# Tuning an antibody Fv against NADH-quinone oxidoreductase subunit F

Target, from Eubacteriales (possibly one domain of the subunit): MRVTICIGSACHLKGSREIIQQLQELVTEHGLSEKVDLNGSFCSGNCVNGVCVTVDDKLYSLKPDDTKEFFEKEILGRL

Starting Fv: VH: EVQLQQSGAELVRAGSSVKMSCKASGYTFTDYYMNWVKQRPGQGLEWIGYINPGNGDTKYNEKFKGKTTLTVDKSSSTAYMQLRSLTSEDSAVYFCARLIIPLSPSSKPYWGQGTTLTVSS VL: DIQMTQTTSSLSASLGDRVTISCRASQDLSKFLNWYQQKPDGTVKLLIYYASRLQSGVPSRFSGSGSGTDYSLTISNLEQEDIATYFCQQTYSETSTFGGGTKLEIK

This is the structural model for those sequences.
Amino acid sequence: MRVTICIGSACHLKGSREIIQQLQELVTEHGLSEKVDLNGSFCSGNCVNGVCVTVDDKLYSLKPDDTKEFFEKEILGRL
Amino acid sequence: EVQLQQSGAELVRAGSSVKMSCKASGYTFTDYYMNWVKQRPGQGLEWIGYINPGNGDTKYNEKFKGKTTLTVDKSSSTAYMQLRSLTSEDSAVYFCARLIIPLSPSSKPYWGQGTTLTVSS
Amino acid sequence: DIQMTQTTSSLSASLGDRVTISCRASQDLSKFLNWYQQKPDGTVKLLIYYASRLQSGVPSRFSGSGSGTDYSLTISNLEQEDIATYFCQQTYSETSTFGGGTKLEIK
Repeated sequence: MRVTICIGSACHLKGSREIIQQLQELVTEHGLSEKVDLNGSFCSGNCVNGVCVTVDDKLYSLKPDDTKEFFEKEILGRL
Repeated sequence: EVQLQQSGAELVRAGSSVKMSCKASGYTFTDYYMNWVKQRPGQGLEWIGYINPGNGDTKYNEKFKGKTTLTVDKSSSTAYMQLRSLTSEDSAVYFCARLIIPLSPSSKPYWGQGTTLTVSS
Repeated sequence: DIQMTQTTSSLSASLGDRVTISCRASQDLSKFLNWYQQKPDGTVKLLIYYASRLQSGVPSRFSGSGSGTDYSLTISNLEQEDIATYFCQQTYSETSTFGGGTKLEIK
């Protein structure tokens, strides 16, 4: 499973680094470090309502407070 | 298997231009930025810039603006770097690299084997 | 552009030693910093990502630490295969940059 988080300057202001830290912790805590490829990219800033996150080519818009629920539903629940 | 196969060594005259290639295989070429890195003999790595193969957008190290042009051919999964107005300072090994921003241990960057450029006077 | 400084360009140590290689950035990187190893044959390998996290397949004698502008790579129990040049790389900005490198030699 490939999860890409936007780390461009627009997404930085929307909290992408906090989302990254939470996802890194959740992936480690669930023993998923070898199954989930977390990576960053610089997007063009097309994410109007949050931080762009892609899971296996499916695009999401995330806020830091939504990260745990997103992980449980869209990462863990899809494994 | 992800592979980045670079074009062969070049010997060129000062003042001329050169264009080297990096053919990608084993992954979707348009999904990852392609980076270029310079290394002079006995010296460190210098990031030159990257290209987004999906849309052609580039970003350059300021030192290399005007010296370097990055392009891609999506149909052949090949990235190109052109260097112009060559001097002896351009003599180096040049790498293409699929440098990602790894955030987990399963994320892996890939490097080409390097292209040696020698600029003669 | 973010300037990356490795003030030690060359380092000699004995087998079994613990060595530390430093990297300083011109601004806060928020841990977006990688460490690479380049073997004498030119082969480049990622060791550490996100300042302190170990890449898959990298021996645990390698570790990274730091935050803000100051980062370090530590090699414990130095082995012959660790003869290489070590580079830090910032990934905080789109214009990624490398440190000048630290060449490690065995006495």

The site spans a helix bearing Arg17, Ile20 and Gln24, a loop including Ser33 and Glu34, and a strand from Val36 to Phe42, with Arg2 and Ile7 nearby. Antibody residues are prefixed H: or L: and numbered sequentially along each chain; unprefixed residues are the target's. The parent is the best design so far. All structures and effects on binding are computational predictions, not measurements.

## Mutant 1

Do leucine in place of H:Tyr33, glutamate in place of H:Ser104, histidine in place of L:Arg53 and asparagine in place of L:Ser56 make a gain-of-binding mutant?

Prediction: No, it loses much binding, and no reliable pose emerges. In CDR-H3, H:Ser104 hydrogen-bonds to the backbone of Val36 and Leu38, where a long, charged glutamate may fit poorly. The CDR-L2 mutations also put contacts with Gln24 and Glu34 at risk.

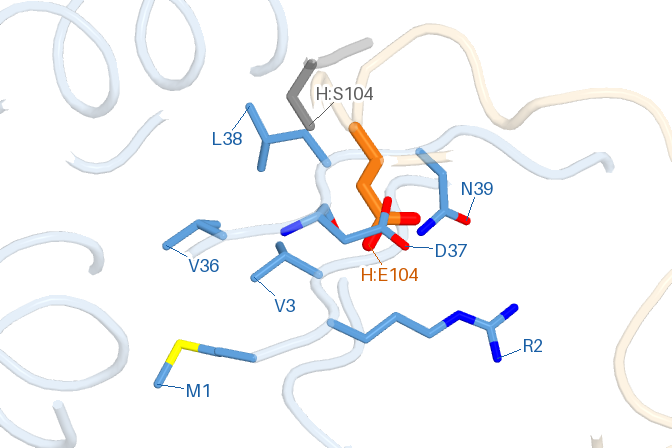
Glutamate in place of H:Ser104, overlaid on the parent's pose near Val36 and Leu38, with the old side chain gray, the new orange and the target blue. Each close-up shows one of several predicted models, with close polar atoms joined by dashes; the text counts only contacts that most of the models share.

## Mutant 2

Will the target be bound less tightly with alanine in place of H:Ser106?

Prediction: No, more tightly. Serine hydrogen-bonds to the backbone of Ser33 and Val36 and rests against Glu34. Alanine bonds to Ser33 through its own backbone and packs against both Glu34 and Asp37, suggesting that fit matters more here than a hydroxyl. This becomes the parent.

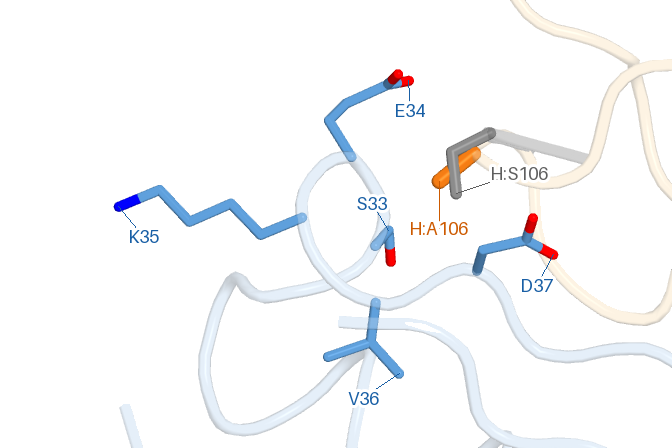
Alanine in place of H:Ser106, beside Ser33, Glu34 and Asp37.

## Mutant 3

Are threonine in place of H:Pro105, tyrosine in place of H:Ser107, glutamate in place of L:Ser30 and tyrosine in place of L:Glu94 likely to harm binding?

Prediction: Yes, likely very harmful, leaving the pose uncertain. In the parent these positions touch Ser33, Asp37, Arg17 and Phe42, respectively. Losing proline's rigidity or serine's hydrogen bond to Asp37 could unsettle CDR-H3, but neither mutation is isolated.

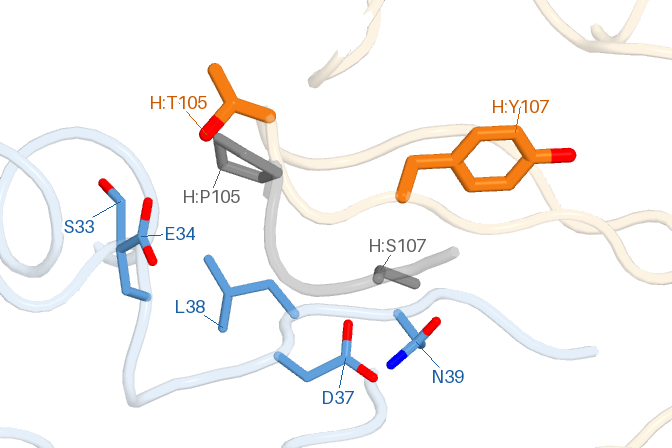
Tyrosine in place of H:Ser107 and threonine in place of H:Pro105, near Ser33 and Asp37.

## Mutant 4

Is binding gained with serine in place of H:Asp31, threonine in place of H:Ser104, serine in place of H:Ala106 and arginine in place of H:Lys108?

Prediction: No, much is lost. CDR-H1 gives up the H:Asp31 salt bridge to Arg2, and position 106 reverts to the less favored serine; both may contribute. H:Thr104 keeps the strand hydrogen bonds, and neither residue at 108 makes steady contact. New packing on Asn39 and Gln24 does not compensate.

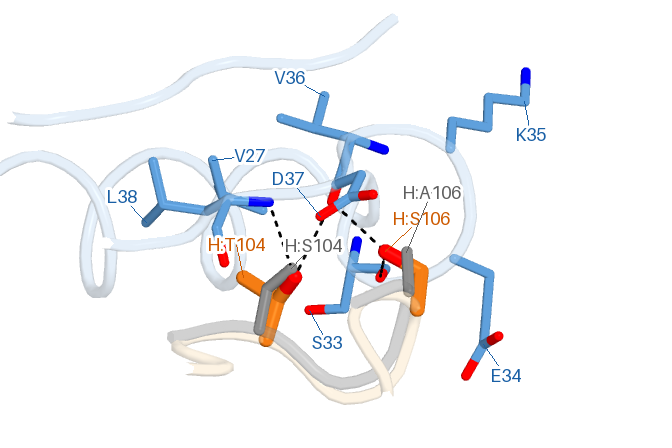
Threonine in place of H:Ser104 and serine in place of H:Ala106, along Ser33 to Leu38.

## Mutant 5

Will the target be held less tightly with asparagine in place of H:Tyr32, threonine in place of H:Ser104, leucine in place of L:Phe32 and alanine in place of L:Arg53?

Prediction: Yes, far less tightly, with no dependable pose. Three side chains that touch the target shrink: H:Tyr32 on Arg2, L:Phe32 on Ile7 and Ile20, and L:Arg53 on Gln24. Their combined loss is a plausible cause.

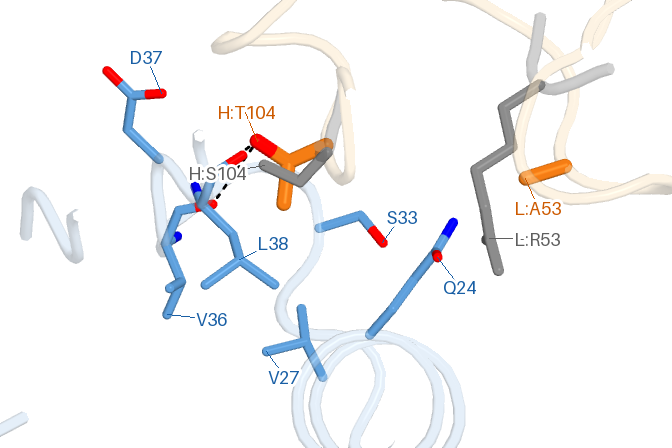
Threonine in place of H:Ser104 and alanine in place of L:Arg53, with Gln24, Val36 and Leu38.

## Mutant 6

Is glycine in place of H:Ala106 likely to be harmful to binding?

Prediction: Yes, likely severely so, and the complex cannot be placed with confidence. Glycine lacks the methyl group that meets Glu34 and Asp37. It also frees the backbone, which may loosen the loop's hold on Ser33.

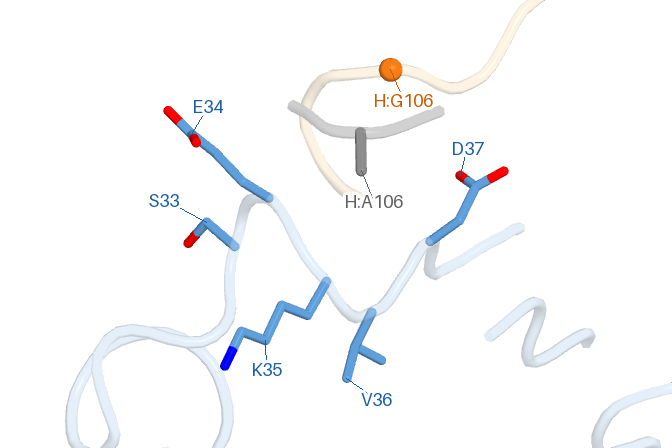
Glycine in place of H:Ala106, near Ser33, Glu34 and Asp37.

## Mutant 7

Should leucine in place of both H:Ile101 and H:Pro105, threonine in place of L:Ser30 and tryptophan in place of L:Tyr92 count as a gain-of-binding mutant?

Prediction: No, binding drops sharply and the pose is unresolved. H:Ile101 packs on Ile7, Gly40 and Phe42, and leucine's different branching may suit that patch poorly. Changes at the Ser33 and Arg17 contacts, or a larger ring near His12, could also be responsible.

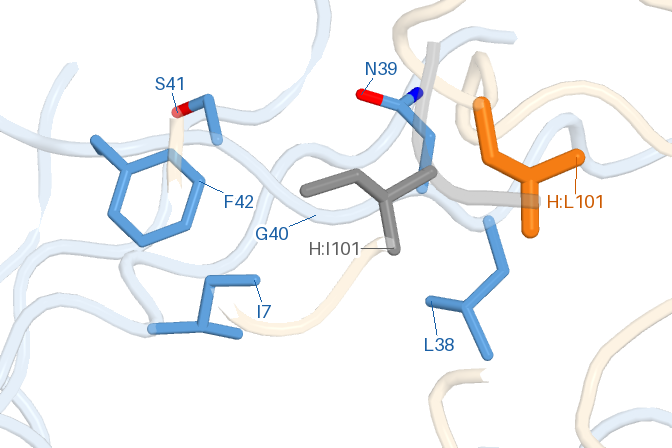
Leucine in place of H:Ile101, overlaid on the parent's pose beside Ile7, Gly40 and Phe42.

## Mutant 8

Will the target be bound less tightly with glutamate in place of H:Asp31, histidine in place of H:Leu103, serine in place of H:Ala106 and leucine in place of L:Tyr50?

Prediction: Yes, much less tightly, without a trustworthy pose. H:Leu103 lies against Ile20, Leu38 and Asn39, a largely nonpolar spot that may disfavor a polar ring. The mutant also gives up H:Ala106 and alters the partners of Arg2 and Gln24.

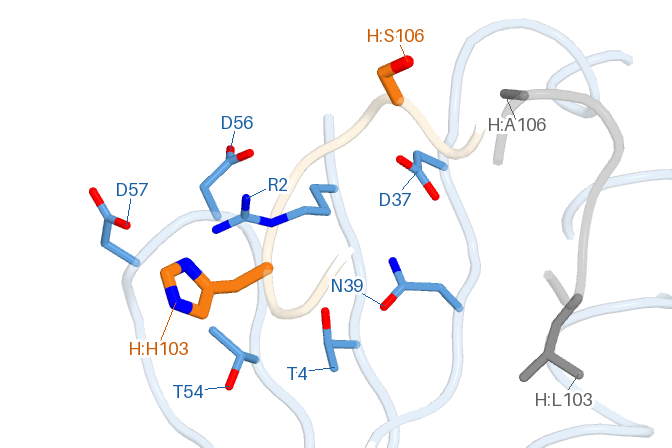
Histidine in place of H:Leu103 and serine in place of H:Ala106, overlaid on the parent's pose, with Arg2, Asp37 and Asn39.

## Mutant 9

Is phenylalanine in place of H:Leu103 likely to damage binding?

Prediction: Yes, likely badly, and no convincing pose remains. Hydrophobicity alone is apparently not enough. A rigid ring may not fit between Ile20 and Leu38, and could disturb this position's backbone hydrogen bonds to Gln24 and Leu38.

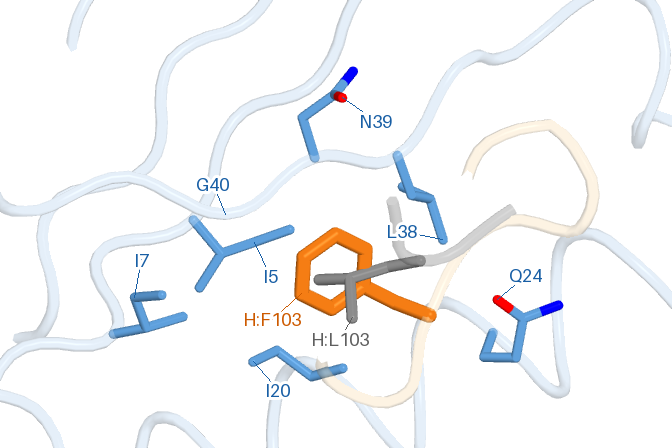
Phenylalanine in place of H:Leu103, among Ile20, Gln24 and Leu38.

## Mutant 10

Do threonine in place of H:Ile101, tryptophan in place of H:Pro102, serine in place of H:Leu103 and asparagine in place of H:Pro105 bring a gain in binding?

Prediction: No, a large loss, with the pose in doubt. The nonpolar side chains facing Ile7, Phe42, Ile20 and Leu38 become small and polar, while two prolines disappear. CDR-H3 probably loses both packing and shape.

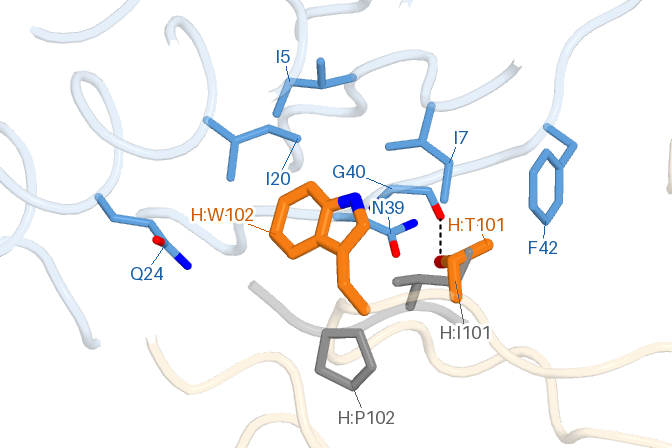
Threonine in place of H:Ile101 and tryptophan in place of H:Pro102, near Ile7, Ile20 and Phe42.

## Mutant 11

Will the target be bound less tightly with leucine in place of both H:Tyr32 and H:Tyr33, valine in place of H:Ile101 and arginine in place of L:Ser30?

Prediction: No, about equally tightly. H:Leu32 still packs on Arg2 but loses the hydrogen bond, while H:Tyr33 had little contact to lose. H:Val101 keeps Ile7 and Gly40 but lets go of Phe42. L:Arg30 gains a hydrogen bond to His12, yet brings like charge near Arg17. These effects may cancel, and the parent stays.

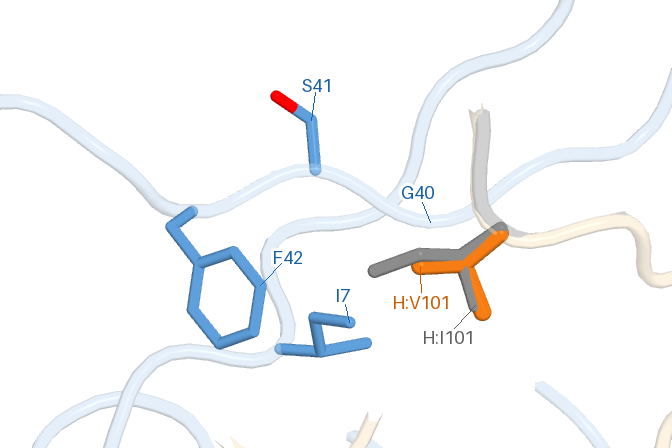
Valine in place of H:Ile101, with Ile7, Gly40 and Phe42.

## Mutant 12

Is lysine in place of H:Ser107 likely to be harmful to binding?

Prediction: Yes, likely very harmful, with no well-defined pose. Serine hydrogen-bonds to Asp37. Although lysine complements that residue's charge, the position may have room only for a short side chain, which would also fit mutant 3 and its tyrosine.

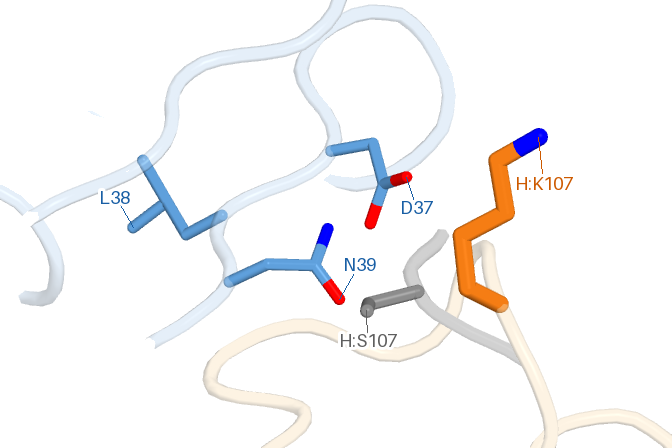
Lysine in place of H:Ser107, near Asp37, Leu38 and Asn39.

## Mutant 13

Do threonine in place of both H:Ile100 and H:Ser104, aspartate in place of L:Ser30 and valine in place of L:Thr91 make a gain-of-binding mutant?

Prediction: Yes, it gains binding. In CDR-L1, L:Asp30 turns a hydrogen bond with Arg17 into a salt bridge, a plausible but unisolated contribution. H:Thr104 preserves the bonds to Val36 and Leu38, and the H:Asp31 backbone gains one to Arg2. H:Thr100 makes no steady contact, and L:Val91 only grazes Ile7 and Phe42. All four mutations pass into the new parent.

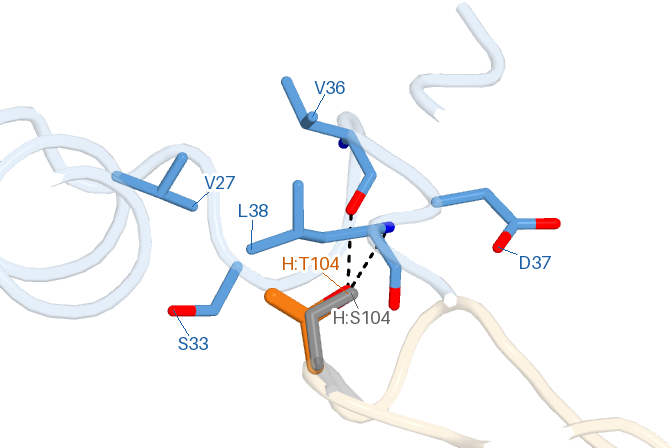
Threonine in place of H:Ser104, beside Val36, Asp37 and Leu38.

## Mutant 14

Will the target be bound less tightly with isoleucine in place of H:Pro109?

Prediction: No, more tightly. Neither residue steadily touches the target, so direct contacts do not explain the gain. H:Pro105 now also packs on Glu34, hinting at a shift in CDR-H3. This mutant becomes the parent.

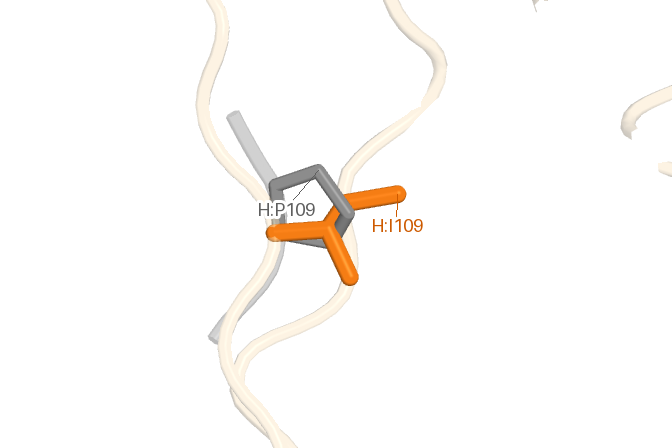
Isoleucine in place of H:Pro109, with no target residue close enough to draw.

## Mutant 15

Is phenylalanine in place of H:Ala106 likely to harm binding?

Prediction: Yes, likely very harmful. The new residue packs on Ser33 and Glu34, but the backbone bond to Ser33 and the Asp37 contact disappear. H:Thr104 also loses its hydrogen bonds to Val36 and Leu38, suggesting that the ring pries the loop off the strand.

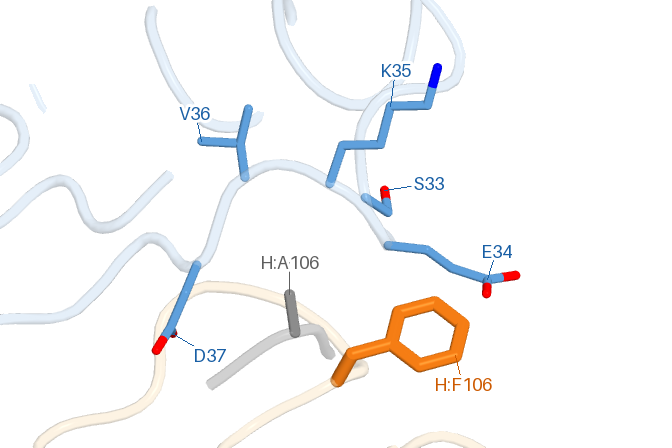
Phenylalanine in place of H:Ala106, beside Ser33, Glu34 and Asp37.

## What this target wants

The best design is mutant 14, predicted to bind far better than the starting Fv. It carries H:Thr100, H:Thr104, H:Ala106, H:Ile109, L:Asp30 and L:Val91.

Final Fv: VH: EVQLQQSGAELVRAGSSVKMSCKASGYTFTDYYMNWVKQRPGQGLEWIGYINPGNGDTKYNEKFKGKTTLTVDKSSSTAYMQLRSLTSEDSAVYFCARLTIPLTPASKIYWGQGTTLTVSS VL: DIQMTQTTSSLSASLGDRVTISCRASQDLDKFLNWYQQKPDGTVKLLIYYASRLQSGVPSRFSGSGSGTDYSLTISNLEQEDIATYFCQQVYSETSTFGGGTKLEIK

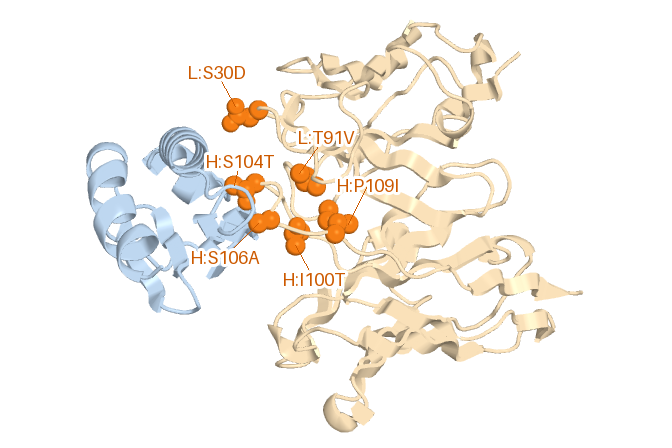
The final complex, with the target pale blue, the binder pale orange and the mutated side chains as orange spheres.

The predictions favor a CDR-H3 that follows the Val36–Phe42 strand, with backbone hydrogen bonds from H:101 to Gly40 and from H:103 and H:104 to Leu38. They favor isoleucine, or perhaps valine, at H:101, leucine at H:103, a small hydroxyl side chain at H:104, alanine at H:106 and serine at H:107. Behind the interface, isoleucine is preferred to proline at H:109.

Around this core, the favored design pairs L:Asp30 with Arg17 and H:Lys108 with Glu34. H:Asp31 and H:Tyr32 meet Arg2, L:Phe32 covers Ile7, and L:Tyr50 and L:Arg53 meet Gln24, though none of these positions is tested alone.

The clearest things to avoid are phenylalanine at H:103 or H:106, glycine at H:106 and lysine at H:107. Replacing H:Pro105 also looks risky, although it is only tried alongside other mutations.